Interviewer: What surface does this binder cover?

Designer: A patch of helices and loops on a transmembrane protein from Alphaproteobacteria, where aromatic side chains lie among charged ones. The binder, a nanobody, reaches it with all three CDR loops.

Interviewer: Here are the sequences, numbered sequentially along each chain rather than by an antibody scheme.

Target: MAAASSGQTTAQAVHAFWFEEATPEQWFVRDRAFDRAISERFGAAHQAACEARLDDWQATARGALALILLLDQFSRNIYRDDARAFAQDVLALEAAKQALARSFDQHRPDREKAFFYMPFMHSENLTVQEQSVALFKANQPASDNLRYAIEHHEIIAQFGRFPHRNQVLGRPSTPEEIAFLDAGGFNP

Starting nanobody: QVQLQESGGGLVQAGGSLRLSCAASGTTIKFINFGWYRQAPGKEREFVAAIFFFGFTFYADSVKGRFTISRDNAKNTVYLQMNSLKPEDTAVYYCAVLNGGYVDPDDVKYWGQGTQVTVSS

Folding the sequences together gives this model.
């Protein structure tokens, strides 16, 4: 290998990056330079999370949230338009369920709470989607994030899955899904 | 296939206001992200503003605080309210269907036909 890895990434570094260094616009607007920065800086930590080597981060609310961010959010930044963006969604959801069982979300600012709940919003299971809407309704009823959760739920209620994932997952789209995608629909 | 038709352009004095409309047809817009872009003569098309399906908005620095993007899903229409207009805002303005969360003009999925905005000094 031509280059050595940088030093170990901490849960605090992941948390500070997402909530202090990044702006809300960077969370939602896709930017190739931002995605590349995440891959370069946090790629090793992301891999460790995928291999279940960071479970000790779940000892605290901030550490649990950092783990969820690696699995749920950074997967998407690192792997745009790639099946691997979604490969860790089950692990992210399980980490989120464990964090919520310990009430780790209840002491956190609203912007942090949203990311404890987003793994529920990313599930293709309708019951989990109902849990997502309930979480945002109970904890952030006035936020754009509740509307975001409702729209995710409606897609699963309509199609049983997220049609925008079909191509990268090798899933043939139905005629109704093709029409929806061709219109530019729901491609977060 | 989605079709986009802009309207509301015209000539306005510096400091004035215009409201652009973008009527979409061929689908309902509920789950679609939209943007406004502009192209001055001899320049590349540049991002102005975006509105995502869930209400999130994002603006180019040059227009932040002066322009407001909005949507009316019942009317299948997206708007750009342009206040405090400057001569450098002179351009053809285009409505666009975005490709997911990308705002780079090279990533746009569908373009409208464009409407001319001219700001006189």
């Amino acid at each position: 290998m031509a280059a050595a890895s940088s030093g170990q990434t901490t849960a605090q570094a992941v948390h500070a990056f997402w909530f202090e260094e990044a702006t809300p616009e960077q969370w939602f607007v896709r930017d190739r330079a931002f995605d590349r920065a995440i891959s370069e800086r946090f790629g090793a930590a992301h891999q460790a999370a995928c291999e279940a080597r960071l479970d000790d981060w779940q000892a605290t609310a901030r550490g649990a949230l950092a783990l969820i961010l690696l699995l749920d959010q950074f997967s998407r930044n690192i792997y745009r338009d790639d099946a691997r963006a979604f490969a860790q969604d089950v692990l992210a959801l399980e980490a989120a369920k464990q964090a919520l069982a310990r009430s780790f979300d209840q002491h956190r600012p609203d912007r942090e709470k949203a990311f404890f709940y987003m793994p529920f919003m990313h599930s293709e299971n309708l019951t989990v989607q109902e849990q997502s809407v309930a979480l945002f309704k109970a904890n952030q009823p006035a936020s754009d994030n509740l509307r975001y959760a409702i729209e995710h739920h409606e897609i699963i209620a309509q199609f049983g899955r997220f049609p925008h994932r079909n191509q990268v997952l090798g899933r043939p789209s139905t005629p109704e899904e093709i029409a929806f995608l061709d219109a530019g629909g729901f491609n977060p | 296939q989605v079709q986009l038709q802009e309207s509301g352009g015209g000539l306005v004095q510096a400091g004035g206001s215009l409201r652009l409309s973008c009527a979409a047809s061929g689908t309902t817009i509920k789950f679609i992200n939209f943007g406004w872009y502009r192209q001055a003569p001899g320049k590349e098309r540049e991002f102005v503003a975006a509105i995502f399906f869930f209400g999130f908005t994002f603006y180019a620095d040059s227009v932040k605080g002066r322009f407001t993007i909005s949507r009316d899903n019942a009317k299948n229409t997206v708007y750009l309210q342009m206040n405090s207009l400057k001569p450098e805002d002179t351009a053809v303005y285009y409505c666009a269907v975005l490709n997911g969360g990308y705002v780079d003009p090279d990533d746009v999925k569908y373009w409208g036909q464009g409407t001319q905005v001219t700001v006189s000094s």

Designer: Every structure and change in binding here is computed, not measured.

Interviewer: Tell me if Gly101→Thr, in CDR3, compromises binding.

Designer: It doesn't; predicted binding strengthens. Threonine keeps glycine's backbone hydrogen bond with target Arg30 and adds a side-chain bond to the backbone of target Phe28, probably steadying the loop. This becomes the working design.

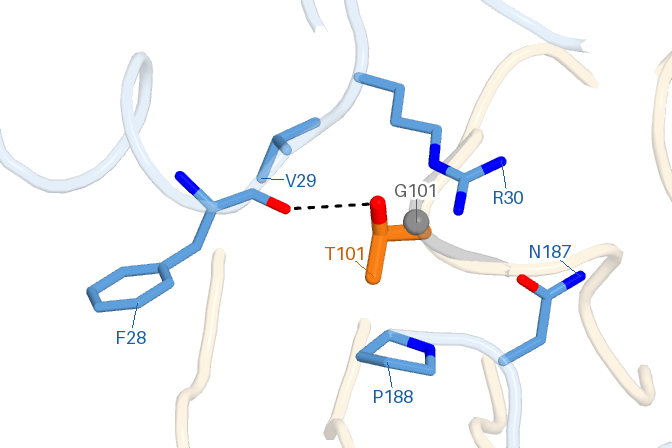
Gly101→Thr near target Phe28 and Arg30, with the old residue gray, the new orange and the target's residues blue. These views use one predicted model apiece and draw its polar contacts as dashes; the description keeps to bonds found in a majority of the models.

Interviewer: Give me a call on Lys109→Arg in CDR3: keep, cut, or indifferent?

Designer: Indifferent; modelled binding is about flat, so lysine stays. Lysine rests against target Asp182 and Gly184. Arginine makes a salt bridge with Asp182 and a hydrogen bond to target Leu181's backbone, but leaves Gly184. Extra polar bonds needn't bring a net gain.

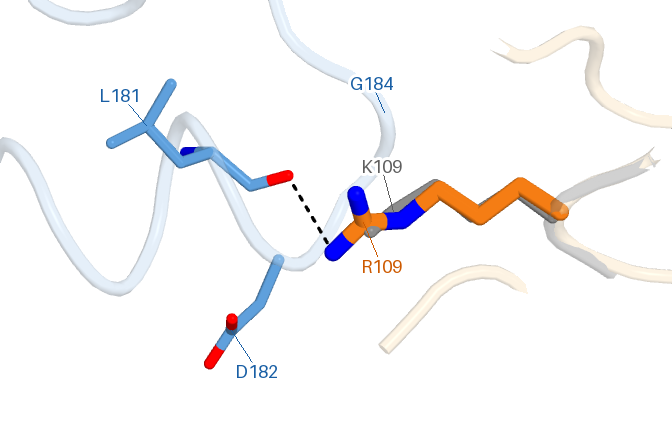
Lys109→Arg beside target Leu181, Asp182 and Gly184.

Interviewer: Does Phe52→Ala, in CDR2, bind more tightly than the working design?

Designer: No, far less tightly, by prediction. The ring lies against target Phe28 and Val29, while alanine makes no lasting contact, presumably leaving that hydrophobic patch uncovered.

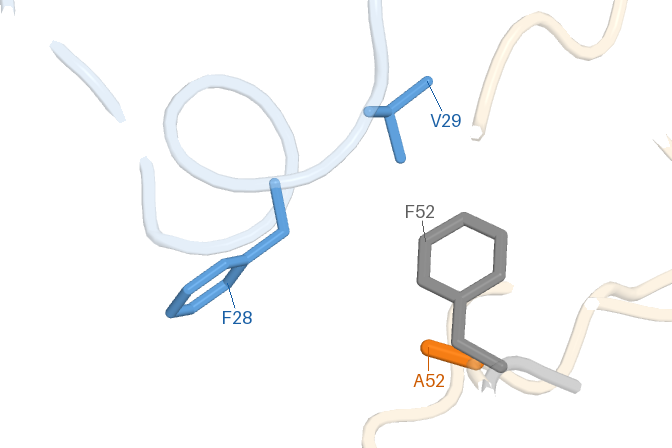
Phe52→Ala beside target Phe28 and Val29.

Interviewer: Tell me if Thr27→Tyr, in CDR1, weakens binding.

Designer: No, it is predicted to strengthen it, and joins the working design. Threonine reaches only target Ala183; tyrosine extends along that helix to Ala179 and Phe180. The broader nonpolar contact may explain the gain.

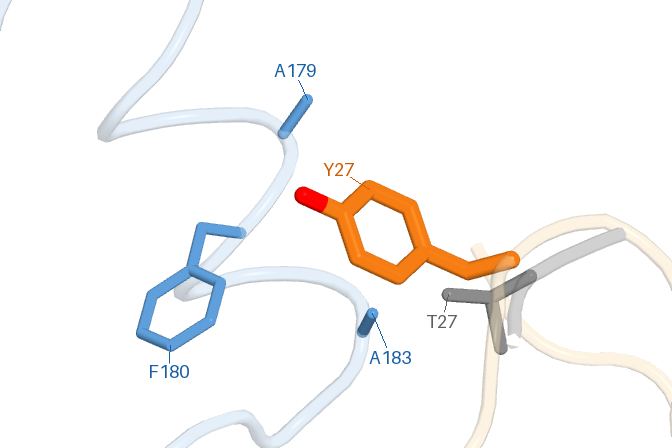
Thr27→Tyr with target Ala179, Phe180 and Ala183.

Interviewer: Your call on Tyr27→Thr/Gly100→Glu?

Designer: Cut; computed binding worsens sharply. Binder position 27 gives up target Ala179 and Phe180. In CDR3, Gly100 only grazes target Arg30 and Asn187; glutamate contacts both and forms a salt bridge with Arg30, but approaches the like-charged target Asp81. This round can't divide the blame between the substitutions.

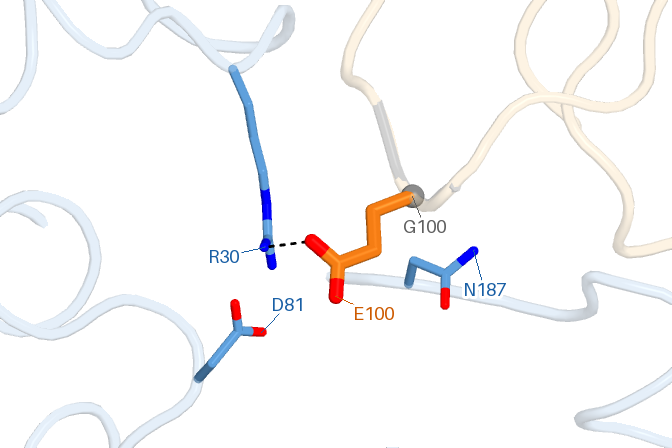
Gly100→Glu among target Arg30, Asp81 and Asn187.

Interviewer: Does Phe52→Leu bind more tightly than the working design?

Designer: No, about as tightly in the model, so phenylalanine stays. Leucine holds target Phe28 but loses Val29. Set beside alanine, that suggests hydrophobic bulk matters here more than aromaticity.

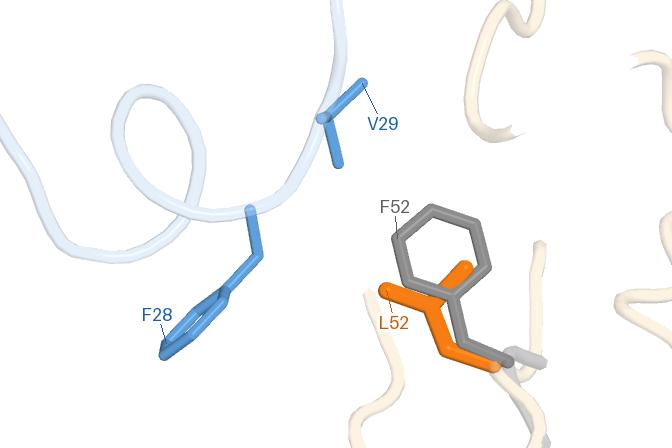
Phe52→Leu beside target Phe28 and Val29.

Interviewer: Tell me if Phe31→Ser/Phe53→His, in CDR1 and CDR2, compromises binding.

Designer: Yes, predicted binding is badly compromised. Binder Phe31 nestles among target Glu151, Ile155, Phe180 and Phe186; serine offers just a hydrogen bond to Glu151. Histidine also bonds to Glu151 and keeps most of binder Phe53's contacts, losing target Pro188. Polar bonds seem a poor trade for nonpolar burial, though neither substitution is isolated.

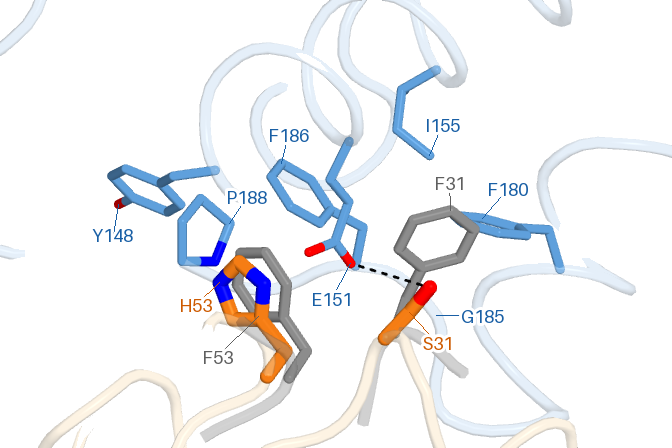
Phe31→Ser/Phe53→His with target Glu151, Ile155, Phe180, Phe186 and Pro188.

Interviewer: Keep, cut, or indifferent on Tyr27→Phe?

Designer: Cut; expected binding falls steeply. Without the hydroxyl, the ring retains target Ala183 but loses Ala179 and Phe180, and binder Phe31 loses its backbone hydrogen bond with target Phe186. The hydroxyl may help position the ring, although it shows no hydrogen bond to the target.

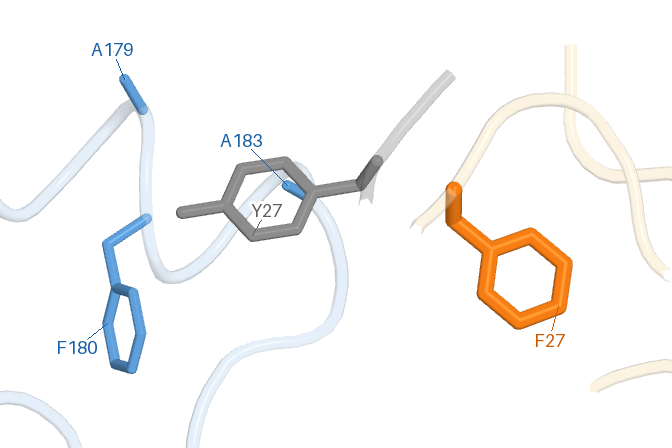
Tyr27→Phe with target Ala179, Phe180 and Ala183.

Interviewer: Does Phe54→Tyr, in CDR2, bind more tightly than the working design?

Designer: No, much less tightly, as modelled. Both rings touch target Tyr148, but tyrosine trades target Phe28 for Asp144 and Arg147, while binder Tyr27 loses target Ala179 and Phe180. Perhaps accommodating the hydroxyl shifts the whole binder.

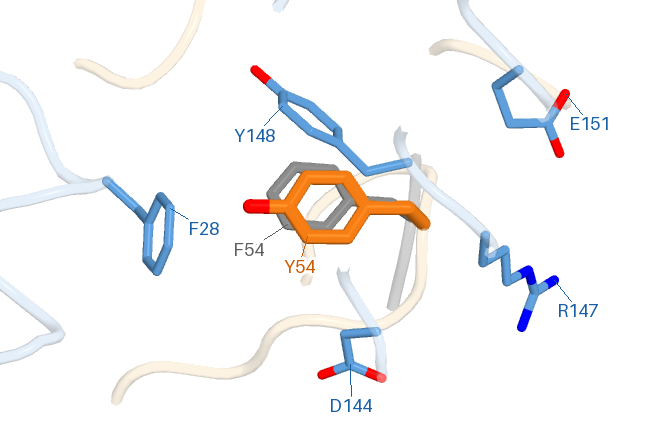
Phe54→Tyr among target Phe28, Asp144, Arg147 and Tyr148.

Interviewer: Tell me if Thr101→Asn hurts binding.

Designer: Yes, predicted binding weakens. Asparagine still bonds to target Phe28's backbone and reaches Pro188, but lacks the side-chain bond that threonine now makes to target Arg30's backbone. Binder Phe31 and Phe53 lose target Phe186 and Pro188 respectively, so the longer side chain may disturb them.

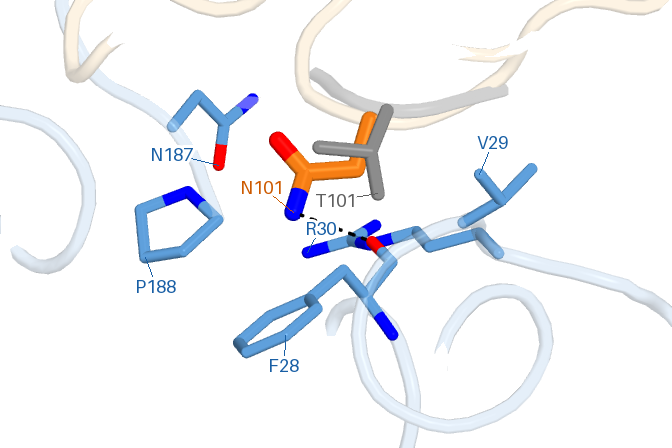
Thr101→Asn near target Phe28, Arg30 and Pro188.

Interviewer: Give me a call on Gly100→Trp.

Designer: Cut; computed binding is far worse. Where glycine hardly meets the target, tryptophan presses against its Arg30, Phe186, Asn187 and Pro188. Yet binder Tyr27, Phe31 and Phe53 all give up interactions, suggesting that bulk here unseats other anchors.

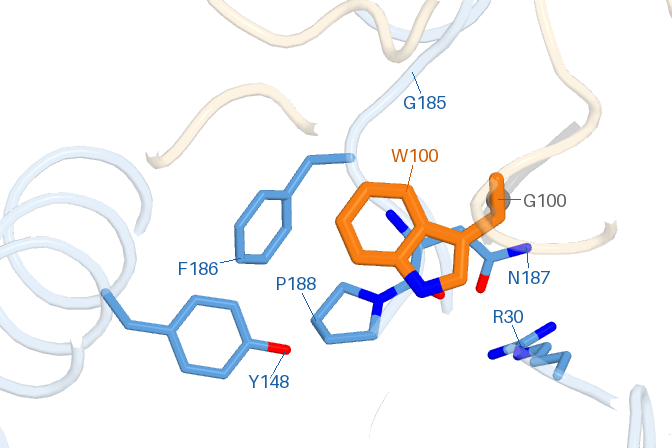
Gly100→Trp with target Arg30, Phe186, Asn187 and Pro188.

Interviewer: Does Val97→Ile, at the base of CDR3, bind more tightly than the working design?

Designer: No, less tightly, by prediction. Valine brushes target Ala183 and Gly184; isoleucine has no persistent contact. The cost is probably indirect, since binder Tyr27 exchanges target Ala179 and Phe180 for Gly184.

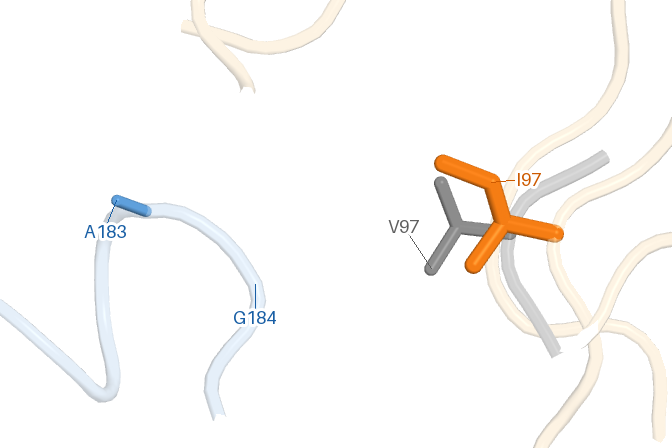
Val97→Ile near target Ala183 and Gly184.

Interviewer: Tell me if Phe31→Ile compromises binding.

Designer: Yes, severely, in the model. Isoleucine keeps target Glu151, Phe180 and Phe186, but loses Ile155 and the backbone hydrogen bond with Phe186. Hydrophobicity alone appears insufficient; this site seems to need the ring's reach and shape.

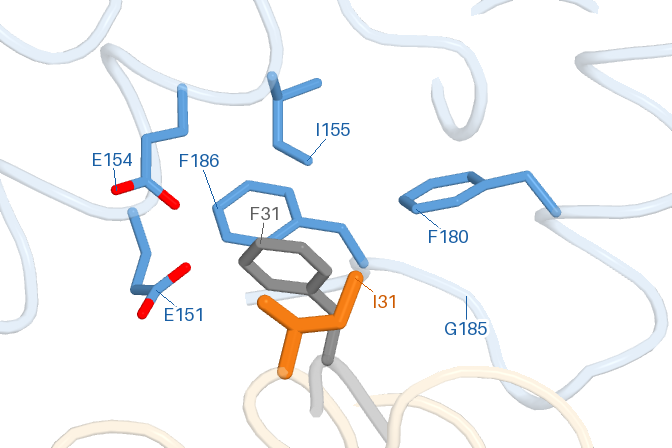
Phe31→Ile among target Glu151, Ile155, Phe180 and Phe186.

Interviewer: Keep, cut, or indifferent on Phe53→Leu/Tyr102→Arg?

Designer: Cut; predicted binding is much worse. Binder Phe53 sits against target Tyr148, Glu151, Phe186 and Pro188, and CDR3's Tyr102 against target Arg30 and Arg32. The variant can't be placed reliably, so its contacts are unknown. Repulsion between arginines is plausible, but so is the cost of losing either ring.

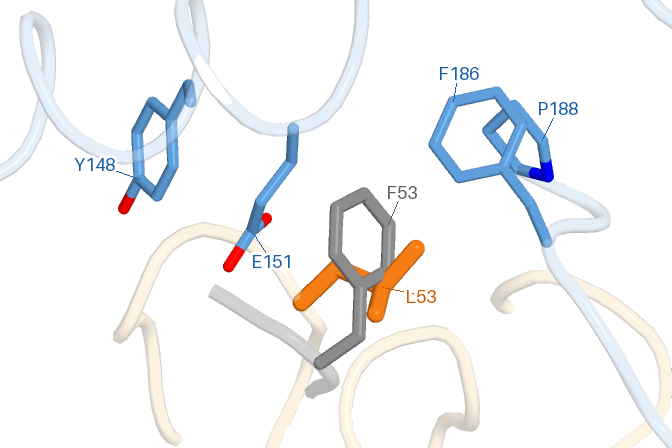
Phe53→Leu with target Tyr148, Glu151, Phe186 and Pro188.

Interviewer: Does Asn33→Ala/Phe58→Val bind more tightly than the working design?

Designer: Yes, more tightly, as computed, and both carry forward. In CDR1, alanine drops asparagine's faint contact with target Asn187. In CDR2, valine touches target Glu25 and Val29, as phenylalanine does. Binder Phe54 gains a backbone hydrogen bond to target Glu151, but the contacts don't clearly explain the improvement, and neither substitution can take sole credit.

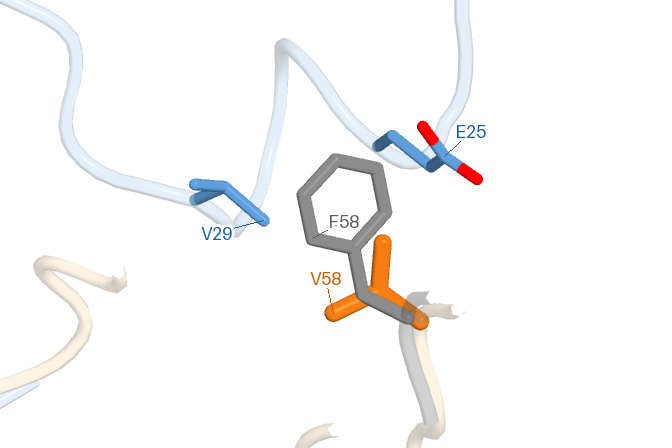
Phe58→Val beside target Glu25 and Val29.

Interviewer: Tell me if Asn99→Gly, in CDR3, compromises binding.

Designer: Yes, modelled binding weakens, so asparagine stays. It only skims target Asn187, whereas glycine bonds to that residue through its backbone. However, binder Phe31 loses side-chain contact with target Phe186, and binder Phe52 with target Phe28. Glycine may make the loop too flexible.

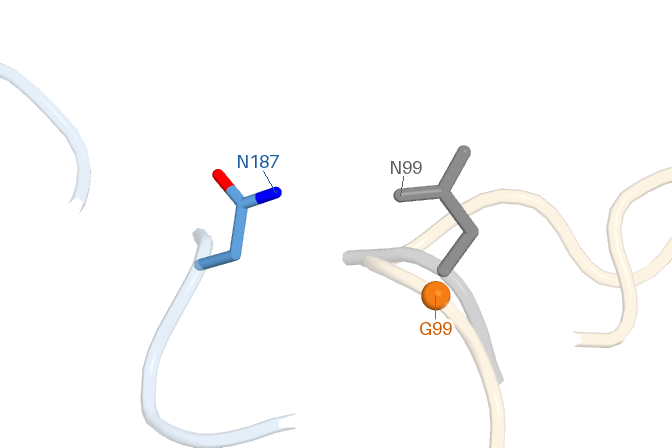
Asn99→Gly near target Asn187.

Interviewer: Which design comes out best overall?

Designer: The one carrying Thr27→Tyr/Asn33→Ala/Phe58→Val/Gly101→Thr. It is predicted to bind far better than the starting nanobody, with a confidently modelled interface.

Its sequence: QVQLQESGGGLVQAGGSLRLSCAASGYTIKFIAFGWYRQAPGKEREFVAAIFFFGFTVYADSVKGRFTISRDNAKNTVYLQMNSLKPEDTAVYYCAVLNGTYVDPDDVKYWGQGTQVTVSS

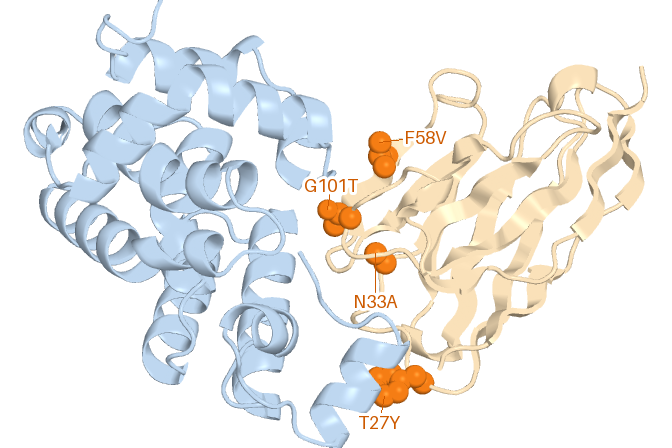
The final complex, with the target pale blue, the binder pale orange and side chains differing from the start as orange spheres.

Interviewer: So what does this target want from a binder?

Designer: The predictions favor well-seated nonpolar anchors. In CDR1, that means tyrosine at 27, along target Ala179, Phe180 and Ala183, and phenylalanine at 31, against target Ile155, Phe180 and Phe186. In CDR2, they favor phenylalanine or leucine at 52, covering target Phe28, and phenylalanine over tyrosine at 54. Binder Phe53 and Tyr102 look worth retaining, as do Ala33 and Val58, though that evidence comes only from paired substitutions.

In CDR3, the preference is for threonine at 101, small and able to bond to the target's backbone, supported by Val97, Asn99 and Gly100. The predictions argue against stripping the anchors of their bulk, crowding position 100, or treating phenylalanine and tyrosine as interchangeable. A new contact is best weighed against what the other anchors lose to make room for it.